Designing a minibinder against a DUF192 protein

A tyrosine on a strand of the DUF192 domain-containing protein from Methanobacteriaceae offers a binder two things at once: an aromatic ring to lean against and a backbone to pair with. Here a 77-residue minibinder with three helices meets that site. Every structure and binding outcome described comes from prediction, and none has been measured.

Target sequence: MIKIKIADNYFKRLIGLMFKRDIDYGLLIILKYGSSIHTCFMLFTIDVYFLDENKIIIDKITLKPWKYYKTRKKAKYVFEVKENSINLKIGDRLDF

Starting binder: NEEEEEIEEEIEELMQRIYELLMNITERALDRRMEEEGEEGRPVIDAAEVAAEYPEEARELLRLLIRLIILMLRRNR

Co-folded model of the target and the binder:
């Protein structure tokens, strides 16, 4: 099981991933405002999972560095991992 | 010590300003693209597109980032 680190706001996510070339953990972000995700200052591609309040995956996208995306679904959490490091799909529940 | 605390405080302040500016221009750009593509579109926009759309804000963001990098280099000495 992949190790999960929690960021309780997007600012902590920005600091945690800035200029990294790789991660061996998943980063869970608790969304307080908006649903925008960006990959500024990242040096690797990530898989992004959006989760509802029941921790169910409701949207998924892969983002190369320097891209911005906003889910249209009502997400409570975002889970970011290195591209192709886990095998989750829409409808799966993330235990954290 | 006082100097390390002042640098760390300025770094956090800069990061907050960078975050607020970045979110403002990217949210505006994404909202416009989502409006253009309709409710079934899932637009992904490039940082270059945002910078072209909001050149003054992009210039300010670059200035703040340069300052942040300088402070981070000082912290790590």
């Amino acid at each position: 099981m992949i190790k999960i680190k929690i960021a309780d706001n997007y600012f902590k996510r920005l600091i945690g991933l800035m200029f990294k070339r790789d991660i061996d953990y998943g980063l869970l972000i608790i969304l307080k405002y908006g649903s925008s995700i960006h990959t500024c200052f990242m040096l690797f591609t990530i898989d992004v999972y959006f989760l509802d309040e029941n921790k169910i995956i409701i949207d998924k996208i892969t983002l190369k560095p320097w891209k911005y995306y906003k889910t249209r679904k009502k997400a409570k959490y975002v889970f970011e991992v290195k591209e192709n490091s886990i095998n989750l799909k829409i409808g799966d529940r993330l235990d954290f | 010590n006082e100097e390390e605390e002042e640098i760390e405080e300025e770094i956090e302040e800069l990061m907050q300003r960078i975050y607020e500016l970045l979110m403002n221009i990217t949210e505006r750009a994404l909202d416009r693209r989502m409006e253009e593509e309709g409710e079934e579109g899932r637009p992904v926009i490039d940082a270059a597109e945002v910078a072209a759309e909001y050149p003054e804000e992009a210039r300010e963001l670059l200035r703040l980032l340069i300052r942040l990098i300088i402070l981070m280099l000082r912290r790590n000495r």

That tyrosine is target Y68. The binder's first two helices gather around it, while the loop between them follows its strand. Helices 1 and 3 also reach a hydrophobic patch that includes target Y10, F11, I15 and M18. All mutations are in the binder, and each variant is compared with the parent, the best design so far.

The loop mutation R42→P is predicted to diminish binding. The arginine forms a salt bridge with target D59 and hydrogen bonds to target Y69 and the K60 backbone. Proline can supply none of these and restricts the loop's shape, which may be why the variant cannot be placed reliably on the target.

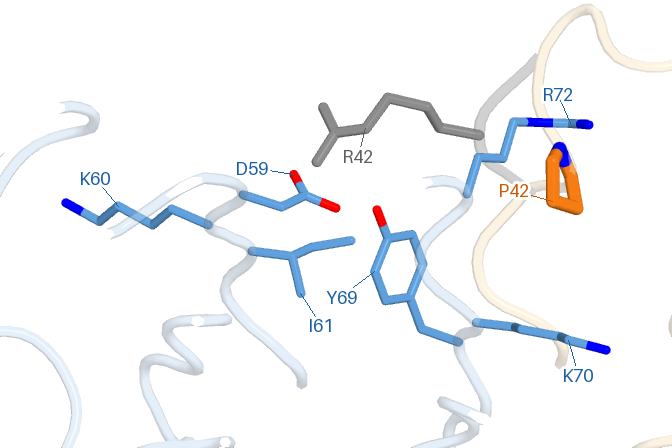
R42→P laid onto the parent's pose near target D59, K60 and Y69, with the old side chain gray, the new one orange and target residues blue. Here and below, any dashes link polar atoms that lie close in one sampled model; the discussion ignores those that don't recur across predictions.

With G38→W, also in the loop, predicted affinity falls. The glycine backbone hydrogen bonds to target R72, whereas the tryptophan variant has no dependable binding position. The turn probably needs glycine's flexibility or small size.

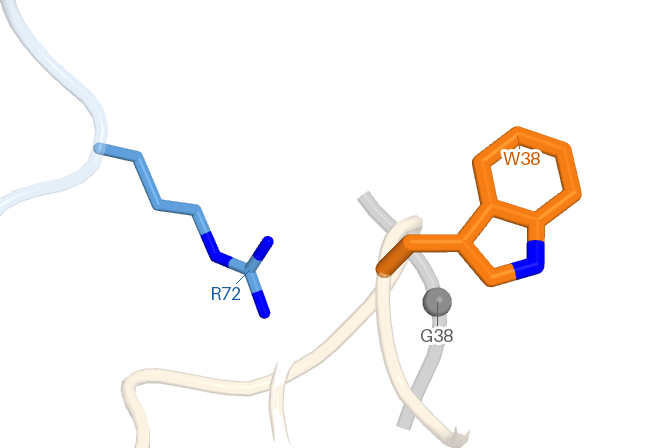
G38→W beside target R72.

R42→E comes out behind in the prediction. Its placement is uncertain, but charge offers a likely explanation: glutamate would face target D59 with a like charge. As with proline, arginine's salt bridge is no longer possible.

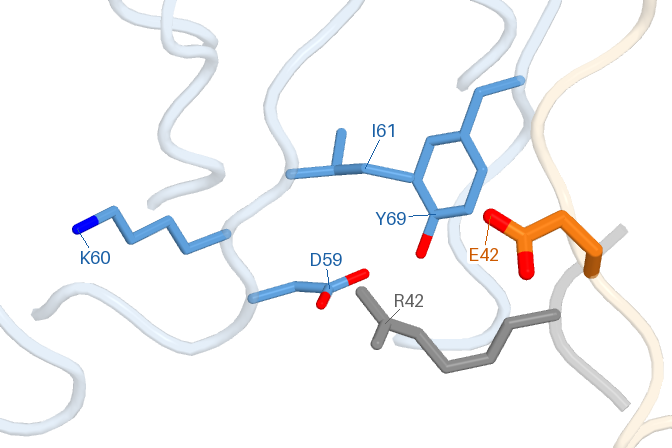
R42→E laid onto the parent's pose near target D59, K60, I61 and Y69.

E12→D, in helix 1, leaves predicted binding about the same. The glutamate only grazes target F11 and the shorter aspartate makes no lasting contact, so little seems to be at stake here. The parent keeps E12.

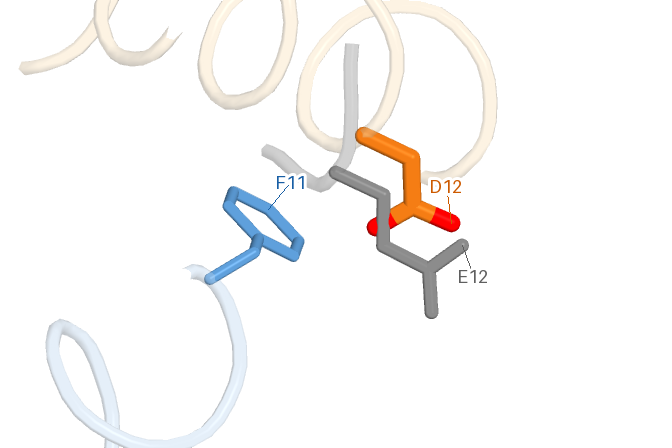
E12→D beside target F11.

Further along that helix, Y19→F comes out roughly level in the prediction. Without its hydroxyl, the ring trades target Y10 for F11 and L14, and binder D46 settles against target K67. One hydrophobic contact may simply substitute for another, and Y19 stays.

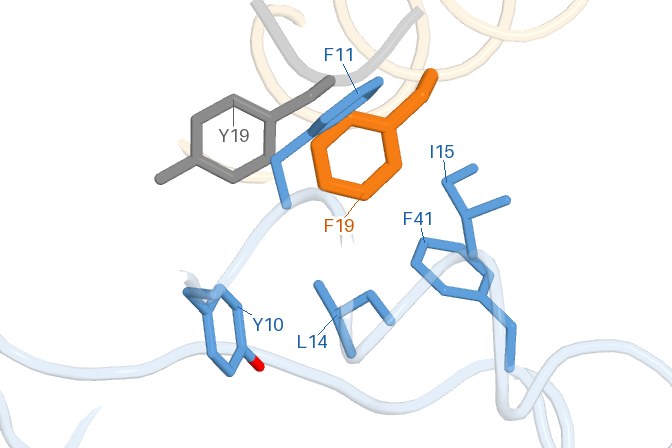
Y19→F among target Y10, F11, L14, I15 and F41.

When E27→D, R42→E and I45→Q are combined, the modelled interface deteriorates. In the parent, helix 1's E27 bonds with target S36 and K70, and the loop's I45 lies against target Y68. The variant finds no trustworthy arrangement. R42→E is unfavorable alone, so the effects of the other two remain unknown.

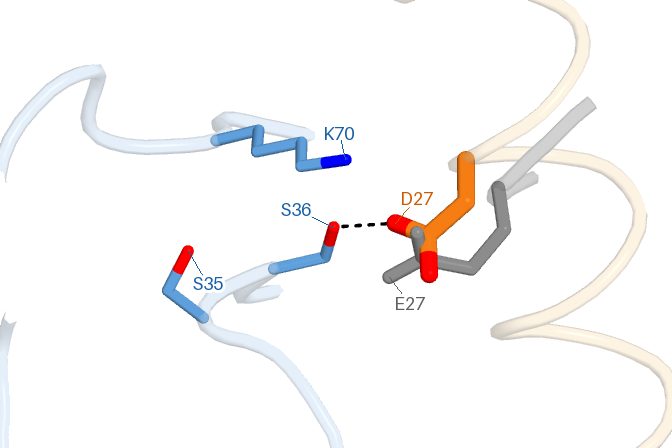
E27→D near target S35, S36 and K70.

Q16→K, in helix 1, is predicted to boost binding. Glutamine merely brushes target F11, but lysine rests against Y10, plausibly because its long, positively tipped chain suits an aromatic ring. Binder M15 and I18 now reach target L14 and binder Y19 hydrogen bonds to target R13, although binder L65 leaves target F41. This variant becomes the parent.

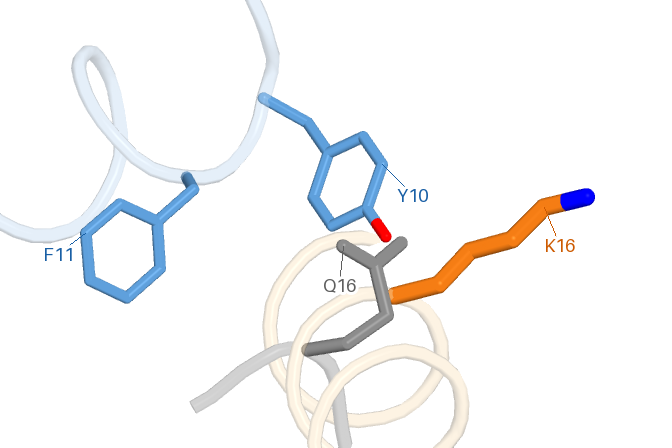
Q16→K beside target Y10 and F11.

The variant with L30→Y, in helix 1, is predicted to bind more weakly. Leucine fits against target Y68, Y69 and K70, while tyrosine misses Y69. Contacts shift further away too: binder I18 leaves target L14 and binder L65 regains target F41. The larger ring may alter how the helix sits.

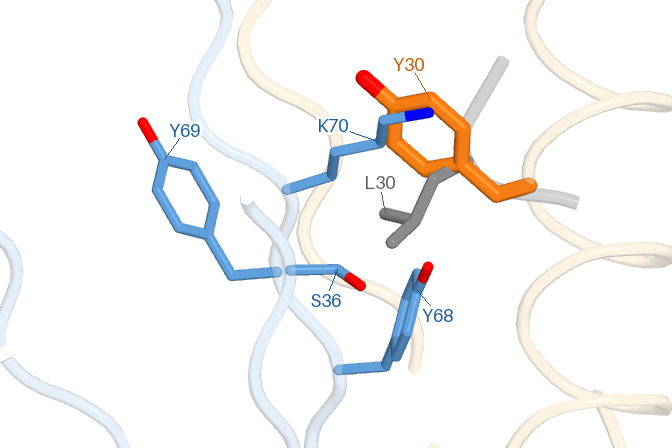
L30→Y near target S36, Y68, Y69 and K70.

Making E27→Q, L30→W and A47→F together, predicted affinity falls. Neutral glutamine gives up the salt bridge to target K70 and the hydrogen bonds to S35 and S36. Tryptophan keeps leucine's partners, and F47, in binder helix 2, holds target W66 but exchanges Y68 for C40. The whole binder shifts. Lost polar bonds and added bulk are both plausible causes.

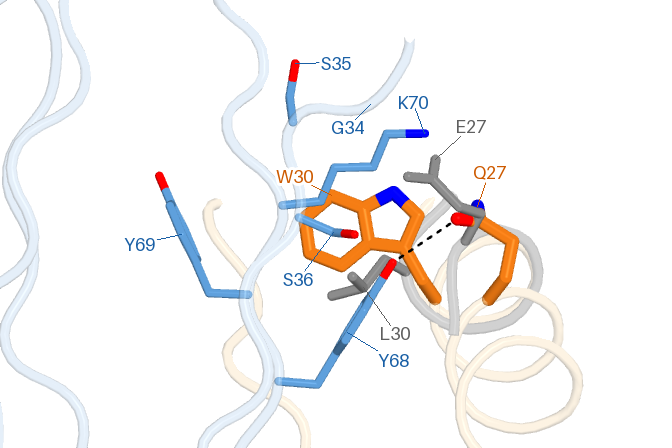
E27→Q and L30→W with target S35, S36, Y68, Y69 and K70.

With D46→E in the loop, the modelled interface deteriorates. Glutamate preserves the salt bridge to target K67 and also lies along that residue, but binder E39 loses its backbone hydrogen bond to target R72. These small changes do not clearly explain the result.

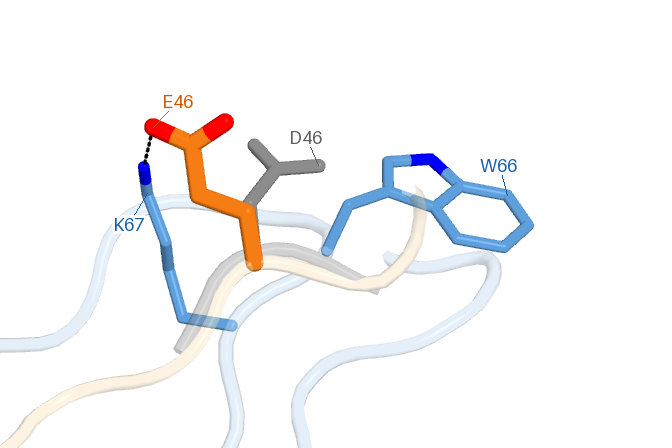
D46→E beside target W66 and K67.

M15→S, in helix 1, comes out ahead in the prediction. Methionine spans target F11, L14 and I15, whereas serine sits against Y10 and F11. Binder I11 now meets target F11, and binder E12 touches target N9 and hydrogen bonds to the Y10 backbone. A smaller side chain seems to let this end of the helix nestle closer, outweighing lost hydrogen bonds to target R13 and S35. S15 joins K16 in the parent.

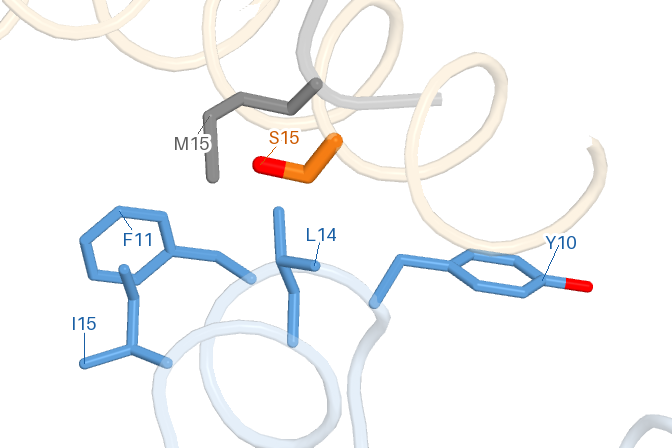
M15→S among target Y10, F11, L14 and I15.

The combination of Y19→H, L30→Y and M72→L is predicted to diminish binding. Binder Y19 by now touches target Y10, R13, L14 and Y33, and histidine retains only Y10. The new tyrosine hydrogen bonds to the backbone of target Y68 and K70, but binder E27 loses its bonds to the backbone of target S35 and S36. In helix 3, leucine meets target F11 as methionine does. L30→Y is a suspect, given its earlier result, though histidine may contribute.

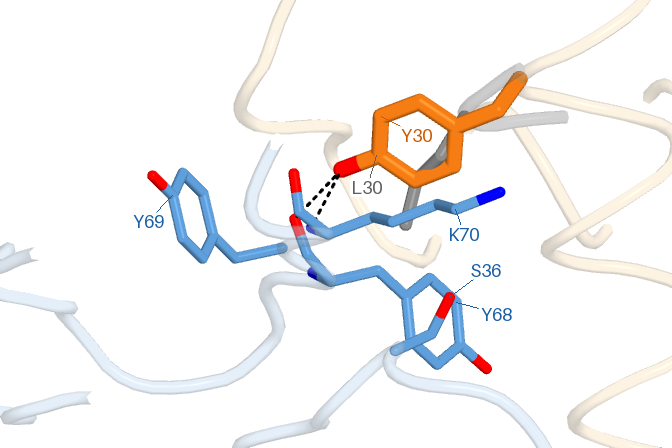
L30→Y with target S36, Y68, Y69 and K70.

Predicted affinity falls with the loop mutation G41→V. The backbone hydrogen bond to target R72 survives, and the loop adds contacts with target I61 and Y69. However, binder Y19 parts from target L14 and Y33, and binder M23 from target S36. Branched valine may reshape the loop at the expense of helix 1.

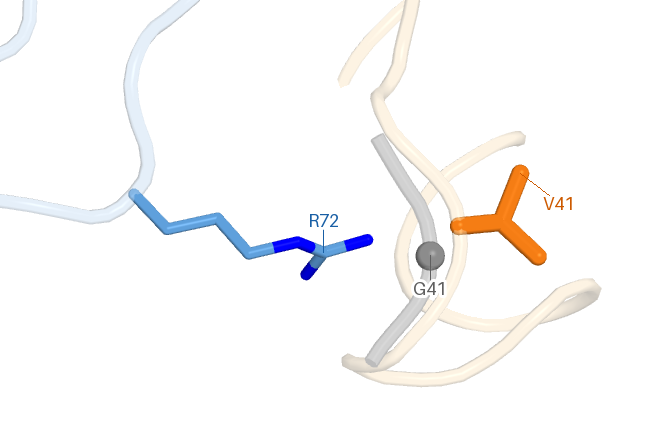
G41→V beside target R72.

T26→F, in helix 1, makes little difference to predicted affinity. The ring keeps threonine's contact with target Y68 and adds C40. Nearby, binder M23 moves from target Y33 and S36 to H38 and Y68, and binder L22 leaves Y68. Gains and losses appear to cancel, and T26 is retained.

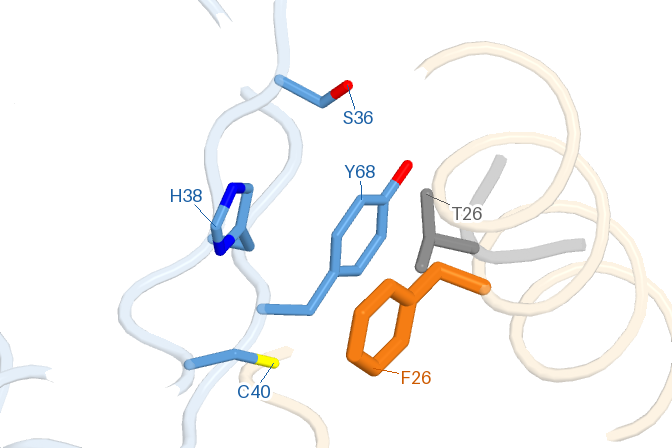
T26→F near target S36, H38, C40 and Y68.

With I45→L, D46→E and L65→M, the modelled interface improves. In the loop, leucine keeps the backbone pairing with target Y68 and adds a side-chain contact that isoleucine lacks in this parent. Glutamate lies along target K67 with the salt bridge intact. In helix 3, methionine reaches target M18, where leucine has no consistent partner. All three are carried forward, but none can be credited individually, and D46→E alone came out behind in an earlier parent.

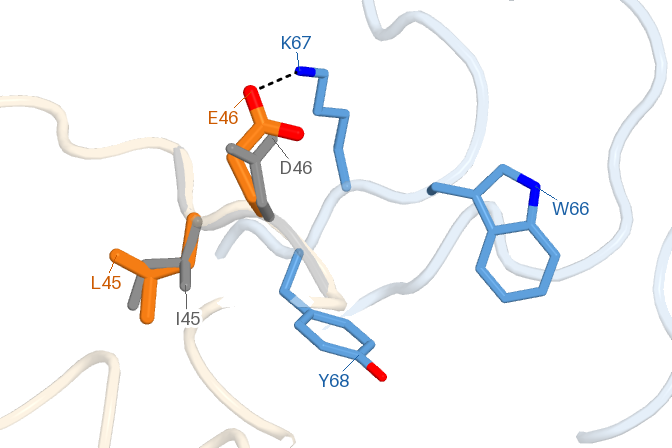
I45→L and D46→E along target W66, K67 and Y68.

The variant carrying E27→R, V50→I and L68→F is predicted to bind far more weakly. Arginine only skims target G34, S36 and K70, losing glutamate's bonds and bringing a positive charge toward a lysine. Isoleucine, in helix 2, still touches target Y68. Phenylalanine, in helix 3, extends leucine's contact with target F11 to L14 and I15, while binder E12 loses its hold on target N9 and Y10. Charge reversal is a likely cause, but crowding could also matter.

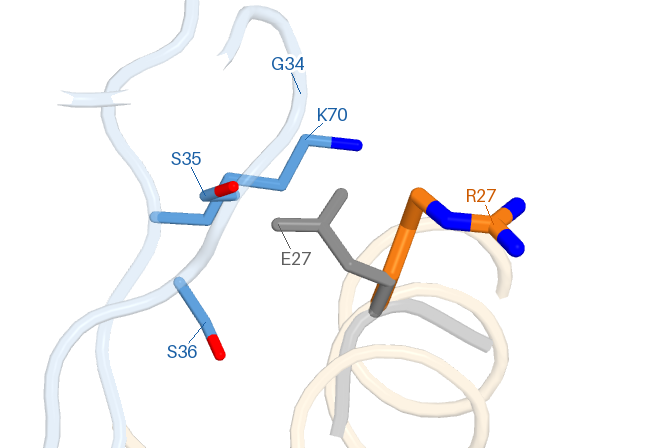
E27→R near target G34, S35, S36 and K70.

The best design overall carries M15→S, Q16→K, I45→L, D46→E and L65→M. It is predicted to bind far more tightly than the starting binder, with a confidently modelled interface.

Final binder: NEEEEEIEEEIEELSKRIYELLMNITERALDRRMEEEGEEGRPVLEAAEVAAEYPEEARELLRLMIRLIILMLRRNR

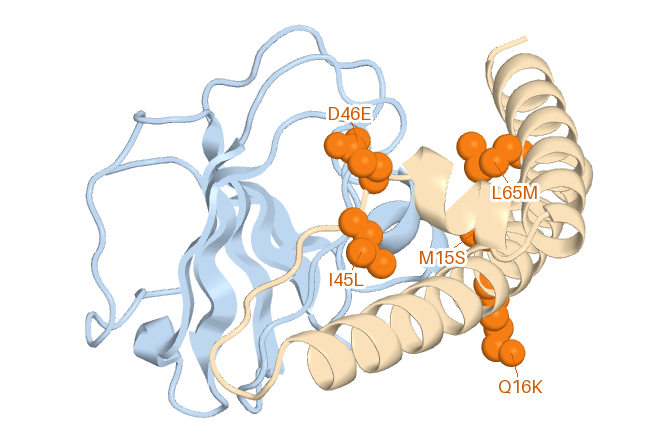
The final complex, with the target pale blue, the binder pale orange and the side chains that differ from the start as orange spheres.

Around target Y68, the predictions favor moderately sized, mostly nonpolar side chains: binder L22, T26, L30, L45, A47 and V50. The backbones of binder positions 45 and 47 pair with target Y68 and W66. Complementary charges surround this center, with binder E27 and D31 facing target K70, an acid at 46 facing target K67, and binder R42 facing target D59. Glycines at 38 and 41 suit the loop whose backbone holds target R72.

At target Y10 and F11, the predictions favor a small serine at binder position 15 and lysine at 16, with Y19 spanning the neighboring residues and M65 reaching target M18. They argue against replacing R42 with proline or glutamate, enlarging those two glycines, or putting a large aromatic at 30, although position 26 tolerates one. E27 also looks worth keeping: every variant that changes it comes out behind in the prediction, though always alongside other mutations.